# Tuning an antibody against NMB1653, side chain by side chain

NMB1653 is a UPF0237 family protein from Neisseria meningitidis serogroup B. The site considered here combines a loop of charged and hydrophobic residues, the helix that follows it, and neighboring strands. All the structures and binding effects below come from computational prediction, not from laboratory measurement.

Target sequence: MNNSVITVIGKDRVGIVYDVSKILAENQINILNISQQLMDDFFTMIILVDTSKCSKSRQEVLDLFAEESKKLALDIRMQNEEIFQAMHRI

Starting antibody Fv: VH: QVQLVQSGAEVKKPGASVKVSCKAFGYTFTSYLIHWVRQAPGQGLEWVGWIDPENGETNYAQKFQGRVTMTRDTSISTAYMELSRLRSDDTAVYYCARSPRYMLTFDIWGQGTMVTVSS VL: DIQMTQSPSSVSASVGDRVTIACRASESIIVYANWYQQRPGKAPQLLIYATNKLSSGVPSRFSGSGSGTDFTLTINSLQPEDFATYYCQQSSSTSVTFGGGTKLEIK

A model of the two together, with the target as the first chain:
Amino acid sequence: MNNSVITVIGKDRVGIVYDVSKILAENQINILNISQQLMDDFFTMIILVDTSKCSKSRQEVLDLFAEESKKLALDIRMQNEEIFQAMHRI
Amino acid sequence: QVQLVQSGAEVKKPGASVKVSCKAFGYTFTSYLIHWVRQAPGQGLEWVGWIDPENGETNYAQKFQGRVTMTRDTSISTAYMELSRLRSDDTAVYYCARSPRYMLTFDIWGQGTMVTVSS
Amino acid sequence: DIQMTQSPSSVSASVGDRVTIACRASESIIVYANWYQQRPGKAPQLLIYATNKLSSGVPSRFSGSGSGTDFTLTINSLQPEDFATYYCQQSSSTSVTFGGGTKLEIK
Repeated sequence: MNNSVITVIGKDRVGIVYDVSKILAENQINILNISQQLMDDFFTMIILVDTSKCSKSRQEVLDLFAEESKKLALDIRMQNEEIFQAMHRI
Repeated sequence: QVQLVQSGAEVKKPGASVKVSCKAFGYTFTSYLIHWVRQAPGQGLEWVGWIDPENGETNYAQKFQGRVTMTRDTSISTAYMELSRLRSDDTAVYYCARSPRYMLTFDIWGQGTMVTVSS
Repeated sequence: DIQMTQSPSSVSASVGDRVTIACRASESIIVYANWYQQRPGKAPQLLIYATNKLSSGVPSRFSGSGSGTDFTLTINSLQPEDFATYYCQQSSSTSVTFGGGTKLEIK
């Protein structure tokens, strides 16, 4: 199981969750859990994913997200799994 | 408290139009979509469409294209749905409901408005 | 349009029973299925959003699961107030589709 954390930030608009989820589904990046919050007119979402079935390398996924971020006017990032593990250490 | 309050029941003849109102209380009206959902007697839920109160943008279910018009008046926090060229199978309870823009989840519903179309 | 096929259309059960209601989407809605409860003569109320997240004030005997095209609502240990009609709804697009509903009746 290759767990990663994806963050999405942008201005609130119709279709954000759909647009991001479609990109993940098209690349066989399986959503394990989501959490989203609206703060004023800013949308934030944290997505826990399993990338084990994705044929793209990590760098290819990072490049994809950078490209899609420009198209969608969102900030879509894949976080390092190492950072997640470090945050839960004593 | 957060609520949506709808206008009263309507009785109409075939070929007429009906306009139902939905007034929002207890939240920022322009921050959420307003959807309209109808339910014929003994039947399931049918989505009619939504309006974004901030900019007036609409999205209608294909079945209702050309017959439905959704509008709003932000000064009184009220959304409207007008359905024209009524026919007997438009007889239903019409609900308004709100959702966030980012995800279409209906957390608050109006009480419903019965529209009866009969000759 | 994404079609939502809900089954069964009705179910008879007793207080204390466990009931499962299924909903199938015509194409993947990923994890964006919602569930509503409608009591006779009342507006629907949100029970579950994003497949498995309970709306505020919903008892923990309600749960949801699924992904992709297949989703379920489970009610553990039915209570008298749970006899109602239940609807699934896809929320993964900019338009909305409901399932046909499941009427839960006392046996």

HC and LC mark the antibody's heavy and light chains, each numbered sequentially rather than by an antibody scheme. At the start, HC L33, HC W50 and LC T94 gather around target V14, while HC R101 forms a salt bridge with target D12. HC Y102 rests against target V17, Q36 and F43. LC I30 and LC Y32 meet the helix, and LC K53 hydrogen-bonds to a strand.

Each variant is built on, and compared with, the working design, meaning the best one so far.

## HC E54→K and LC I29→S

Together, these mutations improve predicted binding. HC E54, in CDR-H2, has no stable partner, whereas lysine forms a salt bridge with target D41. LC position 29 makes no lasting contact either way. In CDR-H3, HC R101 and Y102 gain backbone hydrogen bonds to target G15, I16 and V17, although LC Y32 loses its bond to target S21. Reversing a charge near an aspartate is a plausible benefit, but neither mutation is tested alone. Both enter the working design.

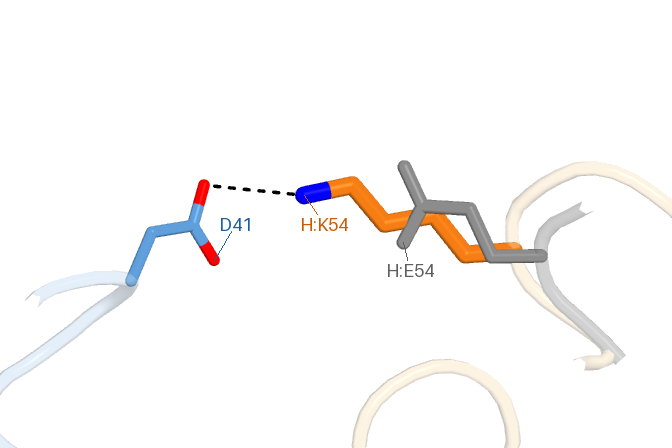
HC E54→K beside target D41, with the old side chain in gray, the new one in orange and the target in blue. Throughout, dashed lines are the polar contacts of just the one model drawn; the text counts only contacts that most of the models share.

## LC S93→G

Predicted binding is essentially unchanged. The CDR-L3 serine lies against target Y18, while glycine only grazes target V14, G15 and Y18. New packing elsewhere, including LC T94 on target V14, may offset the missing side chain. The working design keeps serine.

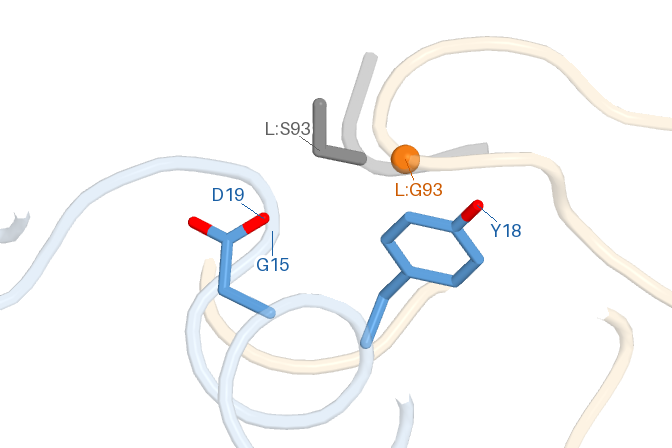
LC S93→G with target G15, Y18 and D19.

## HC K54→E and LC S93→R

The predicted effect is strongly negative, and the pair is dropped. The antibody can no longer be placed reliably, so its new contacts are unknown. Glutamate cannot preserve the salt bridge to target D41, and arginine may crowd target Y18. Either could be responsible.

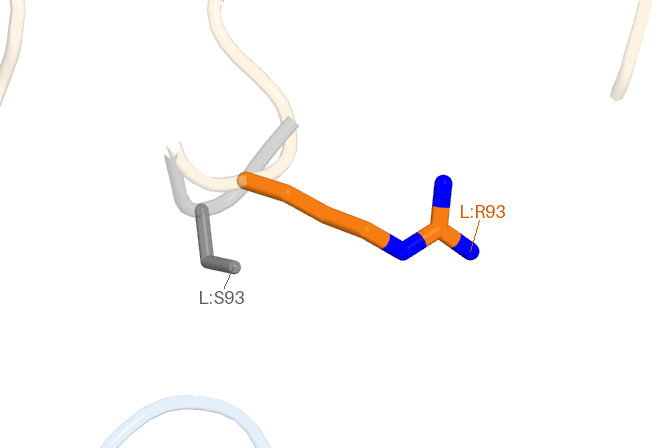
LC S93→R, with the previous binder superimposed on the variant's pose.

## LC S92→D

This mutation is expected to hurt. Serine only brushes target Y18, and aspartate presses against it, while HC Y102 loses its packing and backbone hydrogen bond with target I16. A carboxylate is costly to shield from water and may suit an aromatic neighbor poorly. Serine stays.

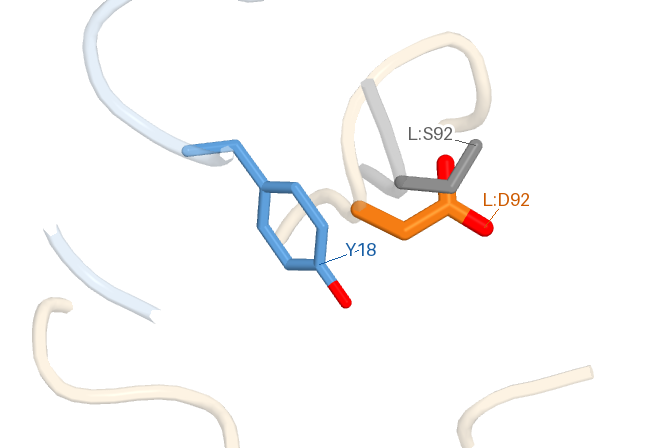
LC S92→D next to target Y18.

## HC L104→Y

Predicted affinity decreases sharply, so leucine is retained. This CDR-H3 leucine makes only glancing contact with target V14, yet tyrosine leaves no dependable model of the complex. The contacts do not explain so large an effect; perhaps the ring disturbs the loop's shape.

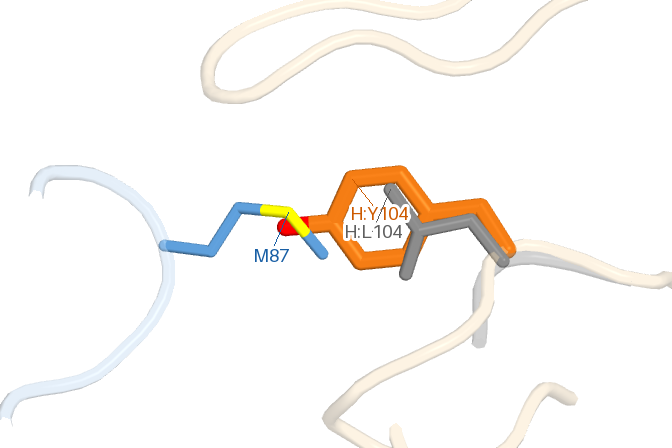
HC L104→Y and target M87, with the previous binder overlaid on the new pose.

## HC M103→Y and LC S92→L

Predicted binding is reduced, and neither mutation is kept. Tyrosine packs against target V17 as methionine does, and leucine makes fuller contact with target Y18 than serine. As with LC S92→D, the backbone bond between HC Y102 and target I16 disappears. That parallel suggests, without proving, that extra bulk at LC position 92 is unwelcome.

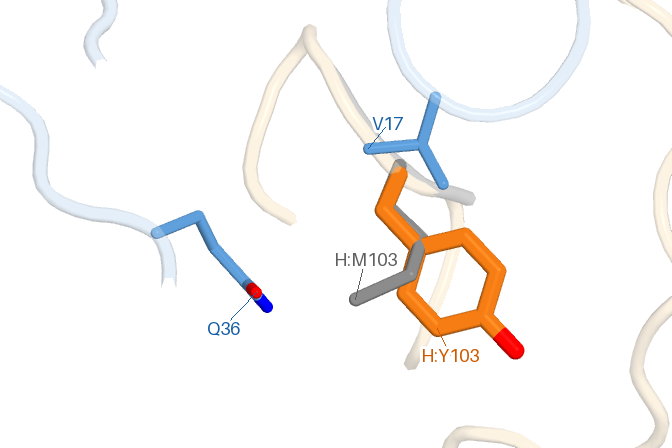
HC M103→Y with target V17 and Q36.

## HC W50→I and HC L104→M

This pair is expected to hurt badly and is set aside. Tryptophan offers target V14 a broad face, and leucine touches the same residue lightly. With both replaced, the binding orientation becomes uncertain. Losing the ring is a plausible cause, though the methionine may contribute.

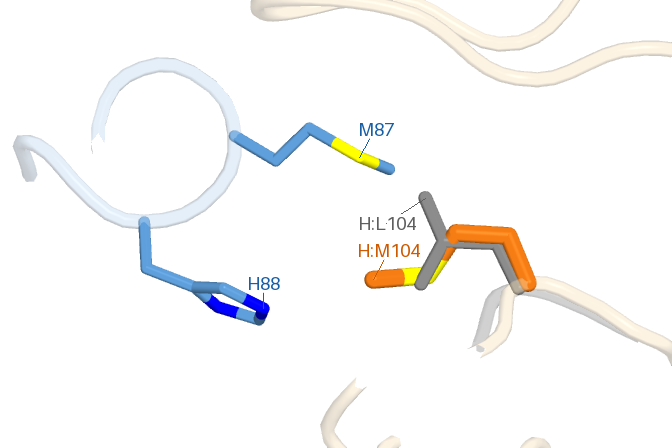
HC L104→M with target M87 and H88, the previous binder overlaid on the new pose.

## LC S91→A and LC V96→L

The predicted effect is neutral. In CDR-L3, alanine skims target Y18 just as serine does, and neither residue at LC position 96 engages the target consistently. Packing on target Y18 passes from LC S93 to LC S92, apparently an even trade. Neither mutation carries forward.

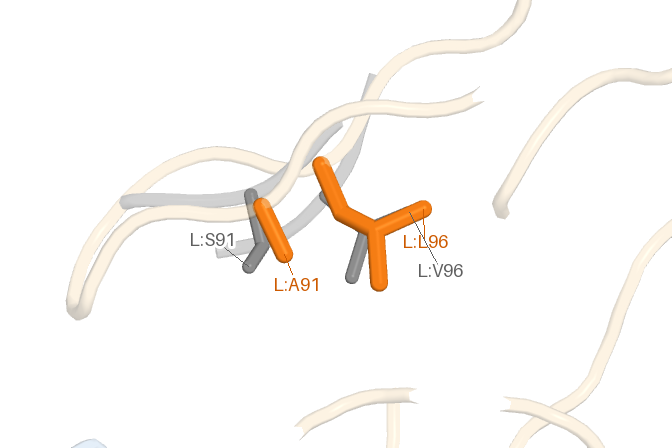
A close view of LC S91→A and LC V96→L.

## HC Y102→F

Predicted binding is greatly reduced. Tyrosine packs against target I16, Q36 and F43, and its backbone bonds to target I16 and V17. Phenylalanine lacks only the hydroxyl, yet yields no trustworthy pose. Those backbone bonds do not involve the hydroxyl, so the contacts leave its importance unexplained. Tyrosine remains.

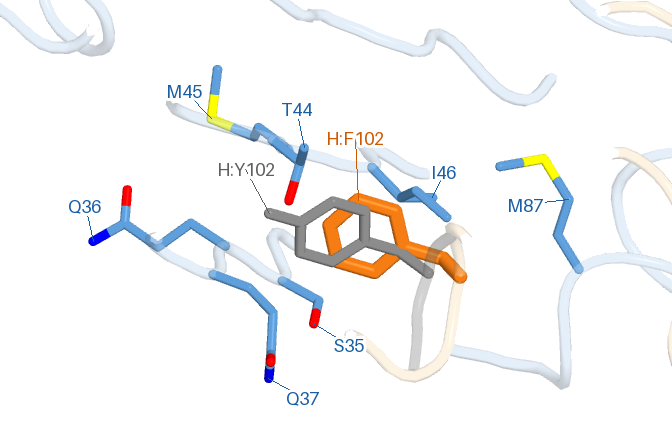
HC Y102→F with target S35, Q36, Q37, T44, M45, I46 and M87, the previous binder overlaid on the new pose.

## HC L33→M and LC S91→I

Predicted affinity decreases steeply, and both mutations are discarded. The CDR-H1 leucine helps enclose target V14, while the serine sits at the edge of target Y18. The variant's contacts cannot be assigned with confidence. Flexible methionine might fit less snugly, or isoleucine might be too large.

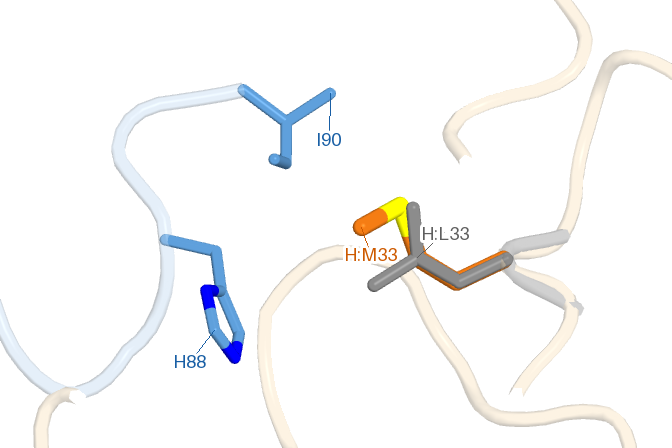
HC L33→M with target H88 and I90, the previous binder overlaid on the new pose.

## HC R101→N and HC Y102→T

Here the predicted effect is large and negative, with no convincing complex. Arginine lies along target D12, R13 and V14 and pairs with the aspartate's charge, while tyrosine reaches target I16, Q36 and F43. Two shorter, neutral side chains probably cannot cover that surface. The original pair stays.

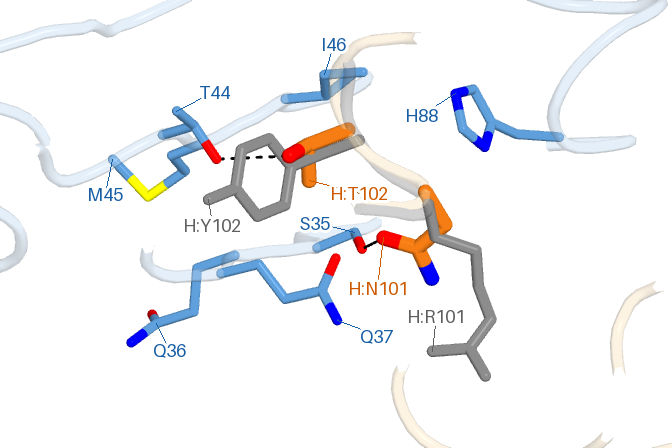
HC R101→N and HC Y102→T with target residues including Q36, M45 and H88, the previous binder overlaid on the new pose.

## HC M103→Y and LC Y32→M

Predicted affinity holds about level, so the pair is not adopted. HC position 103 keeps its contact with target V17. In CDR-L1, methionine trades tyrosine's packing on target V17 and Y18 for target I34, while LC S29 and I30 pick up target Y18. The loop seems to redistribute its contacts without a net gain.

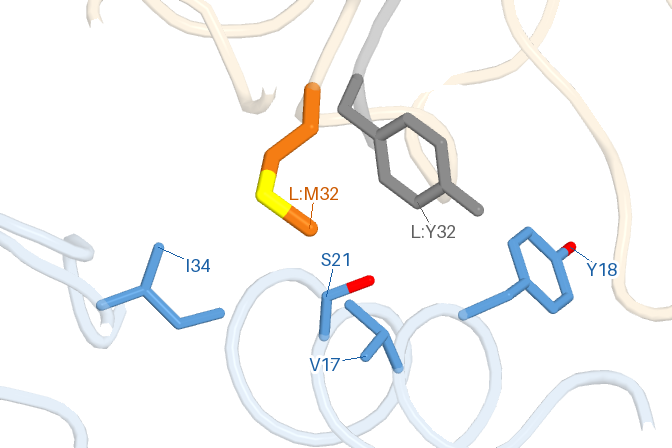
LC Y32→M among target V17, Y18, S21 and I34.

## LC S91→V

This mutation is expected to help, and it joins the working design. Valine, like serine, only grazes target Y18, so direct contacts do not account for the gain. A compact, branched hydrophobic group may steady CDR-L3. That would fit the earlier paired variants if alanine is too small to help and isoleucine is either too big or let down by its partner.

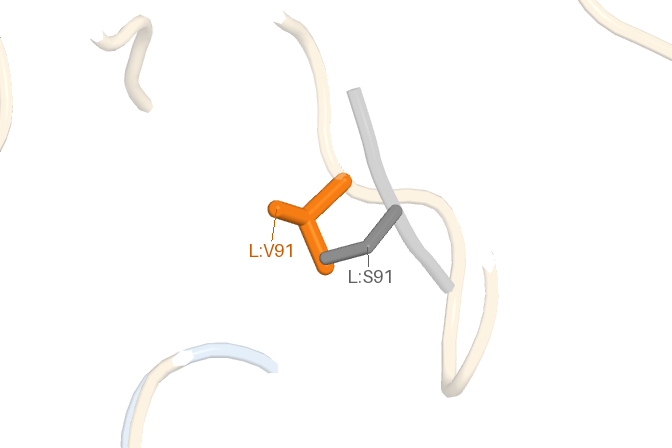
A close view of LC S91→V.

## LC V31→G and LC Y32→L

There is little change in predicted binding. Glycine loosens valine's contact with target S21, while leucine settles against target S21 and I31 in place of tyrosine's contact with target V17. The salt bridge from HC K54 to target D41 is lost, along with some HC R101 packing. New light-chain contacts may compensate. The working design stays as it is.

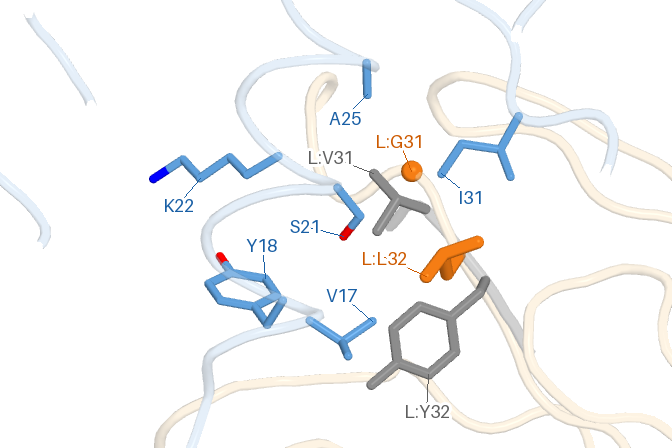
LC V31→G and LC Y32→L with target V17, Y18, S21, K22, A25 and I31.

## LC V91→D

Predicted affinity decreases drastically. Valine has only marginal contact with target Y18, but aspartate leaves the antibody without a well-defined placement. If this side chain is tucked into the antibody, an unpaired charge would be expensive, consistent with a supporting role for the position. Valine is kept.

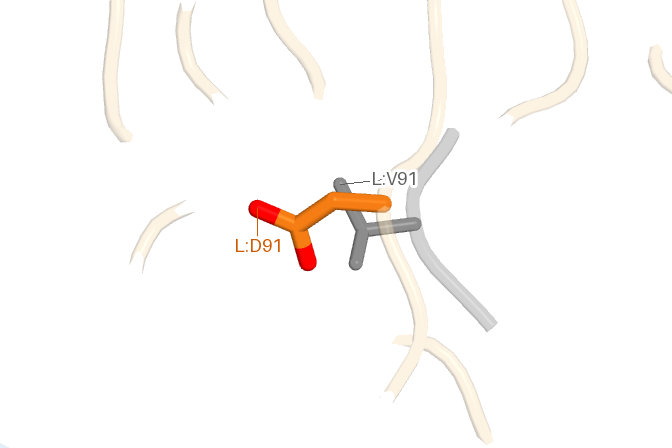
LC V91→D, with the previous binder superimposed on the variant's pose.

## LC A50→G

The predicted effect is probably negative. This CDR-L2 alanine lightly touches target I34, and glycine has no persistent contact. Packing also lapses between LC K53 and target I34, and between HC Y102 and target L38, though LC S29 gains a hydrogen bond to target K22. Added flexibility may be the cost. Alanine stays.

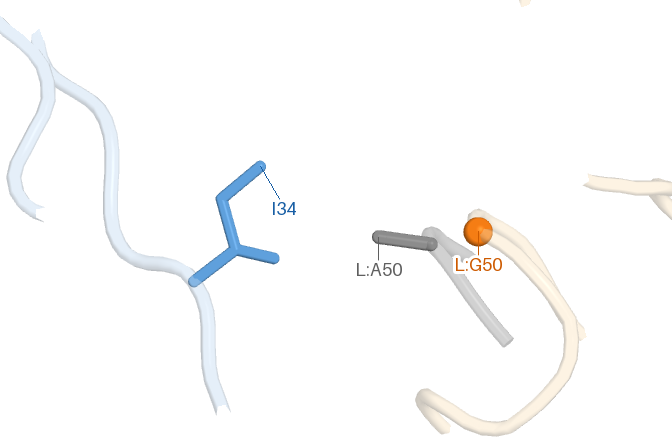
LC A50→G near target I34.

## LC K53→V

Predicted binding is about the same, and lysine is retained. Lysine rests on target I34, whereas the shorter valine scarcely reaches target N33 and I34. Nearby LC Y49 takes up packing on target I34, which may cover the loss.

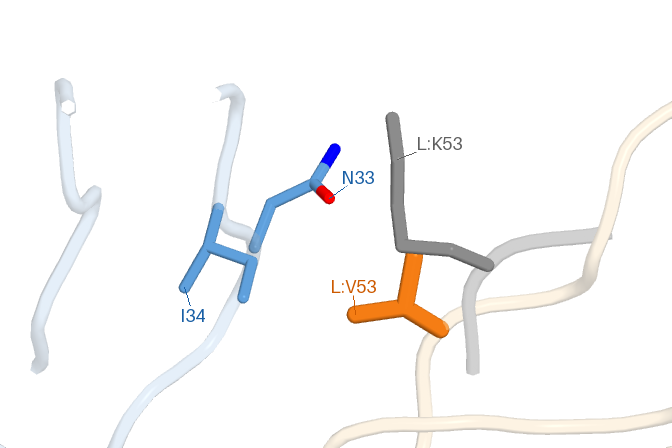
LC K53→V with target N33 and I34.

## LC Y32→L and LC S93→G

Predicted affinity increases, and both mutations are carried forward. Leucine packs against target I34, where tyrosine meets target V17. Glycine eases off target Y18, just brushing it and target G15, and LC S29 gains contact with target K22. Each mutation appears earlier in a neutral variant, but in a different sequence context. The benefit may therefore depend on their combination or on neighbors such as LC V31 and V91.

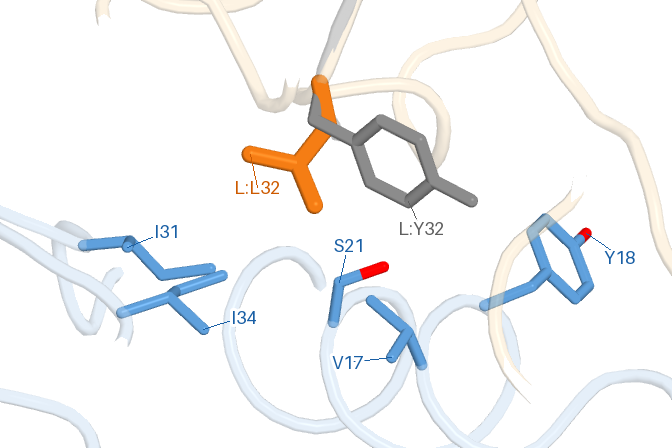
LC Y32→L with target V17, Y18, S21, I31 and I34.

## The resulting design

The best design overall combines HC E54→K with LC I29→S, Y32→L, S91→V and S93→G. Its predicted binding is much improved over the start, and its interface is modelled with confidence.

Final sequence: VH: QVQLVQSGAEVKKPGASVKVSCKAFGYTFTSYLIHWVRQAPGQGLEWVGWIDPKNGETNYAQKFQGRVTMTRDTSISTAYMELSRLRSDDTAVYYCARSPRYMLTFDIWGQGTMVTVSS VL: DIQMTQSPSSVSASVGDRVTIACRASESSIVLANWYQQRPGKAPQLLIYATNKLSSGVPSRFSGSGSGTDFTLTINSLQPEDFATYYCQQVSGTSVTFGGGTKLEIK

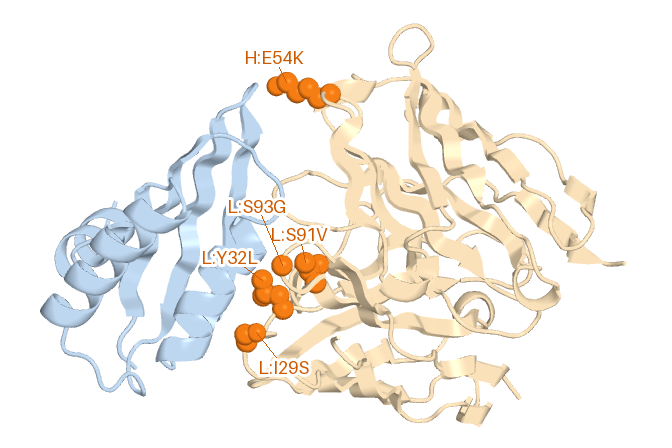
The whole final complex, with the target in pale blue, the binder in pale orange and side chains that differ from the start as orange spheres.

## What this target wants from a binder

The predictions favor a hydrophobic enclosure for target V14, built from HC L33 and W50 with help from LC T94. Beside it, CDR-H3 appears to carry the interface. HC R101 supplies length and a positive charge for target D12, HC Y102 covers target I16, Q36, L38 and F43, and their backbones bond to target G15 and V17. A second positive charge, HC K54, complements target D41, while HC position 103 reaches target V17 with either methionine or tyrosine.

On the light chain, the predictions favor modest side chains: LC I30 and V31 against the helix, LC L32 on target I34 in combination with LC G93, and a small hydrophobic valine at LC position 91. LC K53 hydrogen-bonds to target N33 and I34, although valine is tolerated there in the context tested.

The models argue against aspartate at LC positions 91 and 92, tyrosine at HC position 104, and even phenylalanine in place of HC Y102. More tentatively, they discourage bulk at LC position 92, glycine at LC position 50, and changes to HC L33 or W50. Residues that hardly touch the target deserve care too, since they can shift predicted binding as much as those at the center of the interface.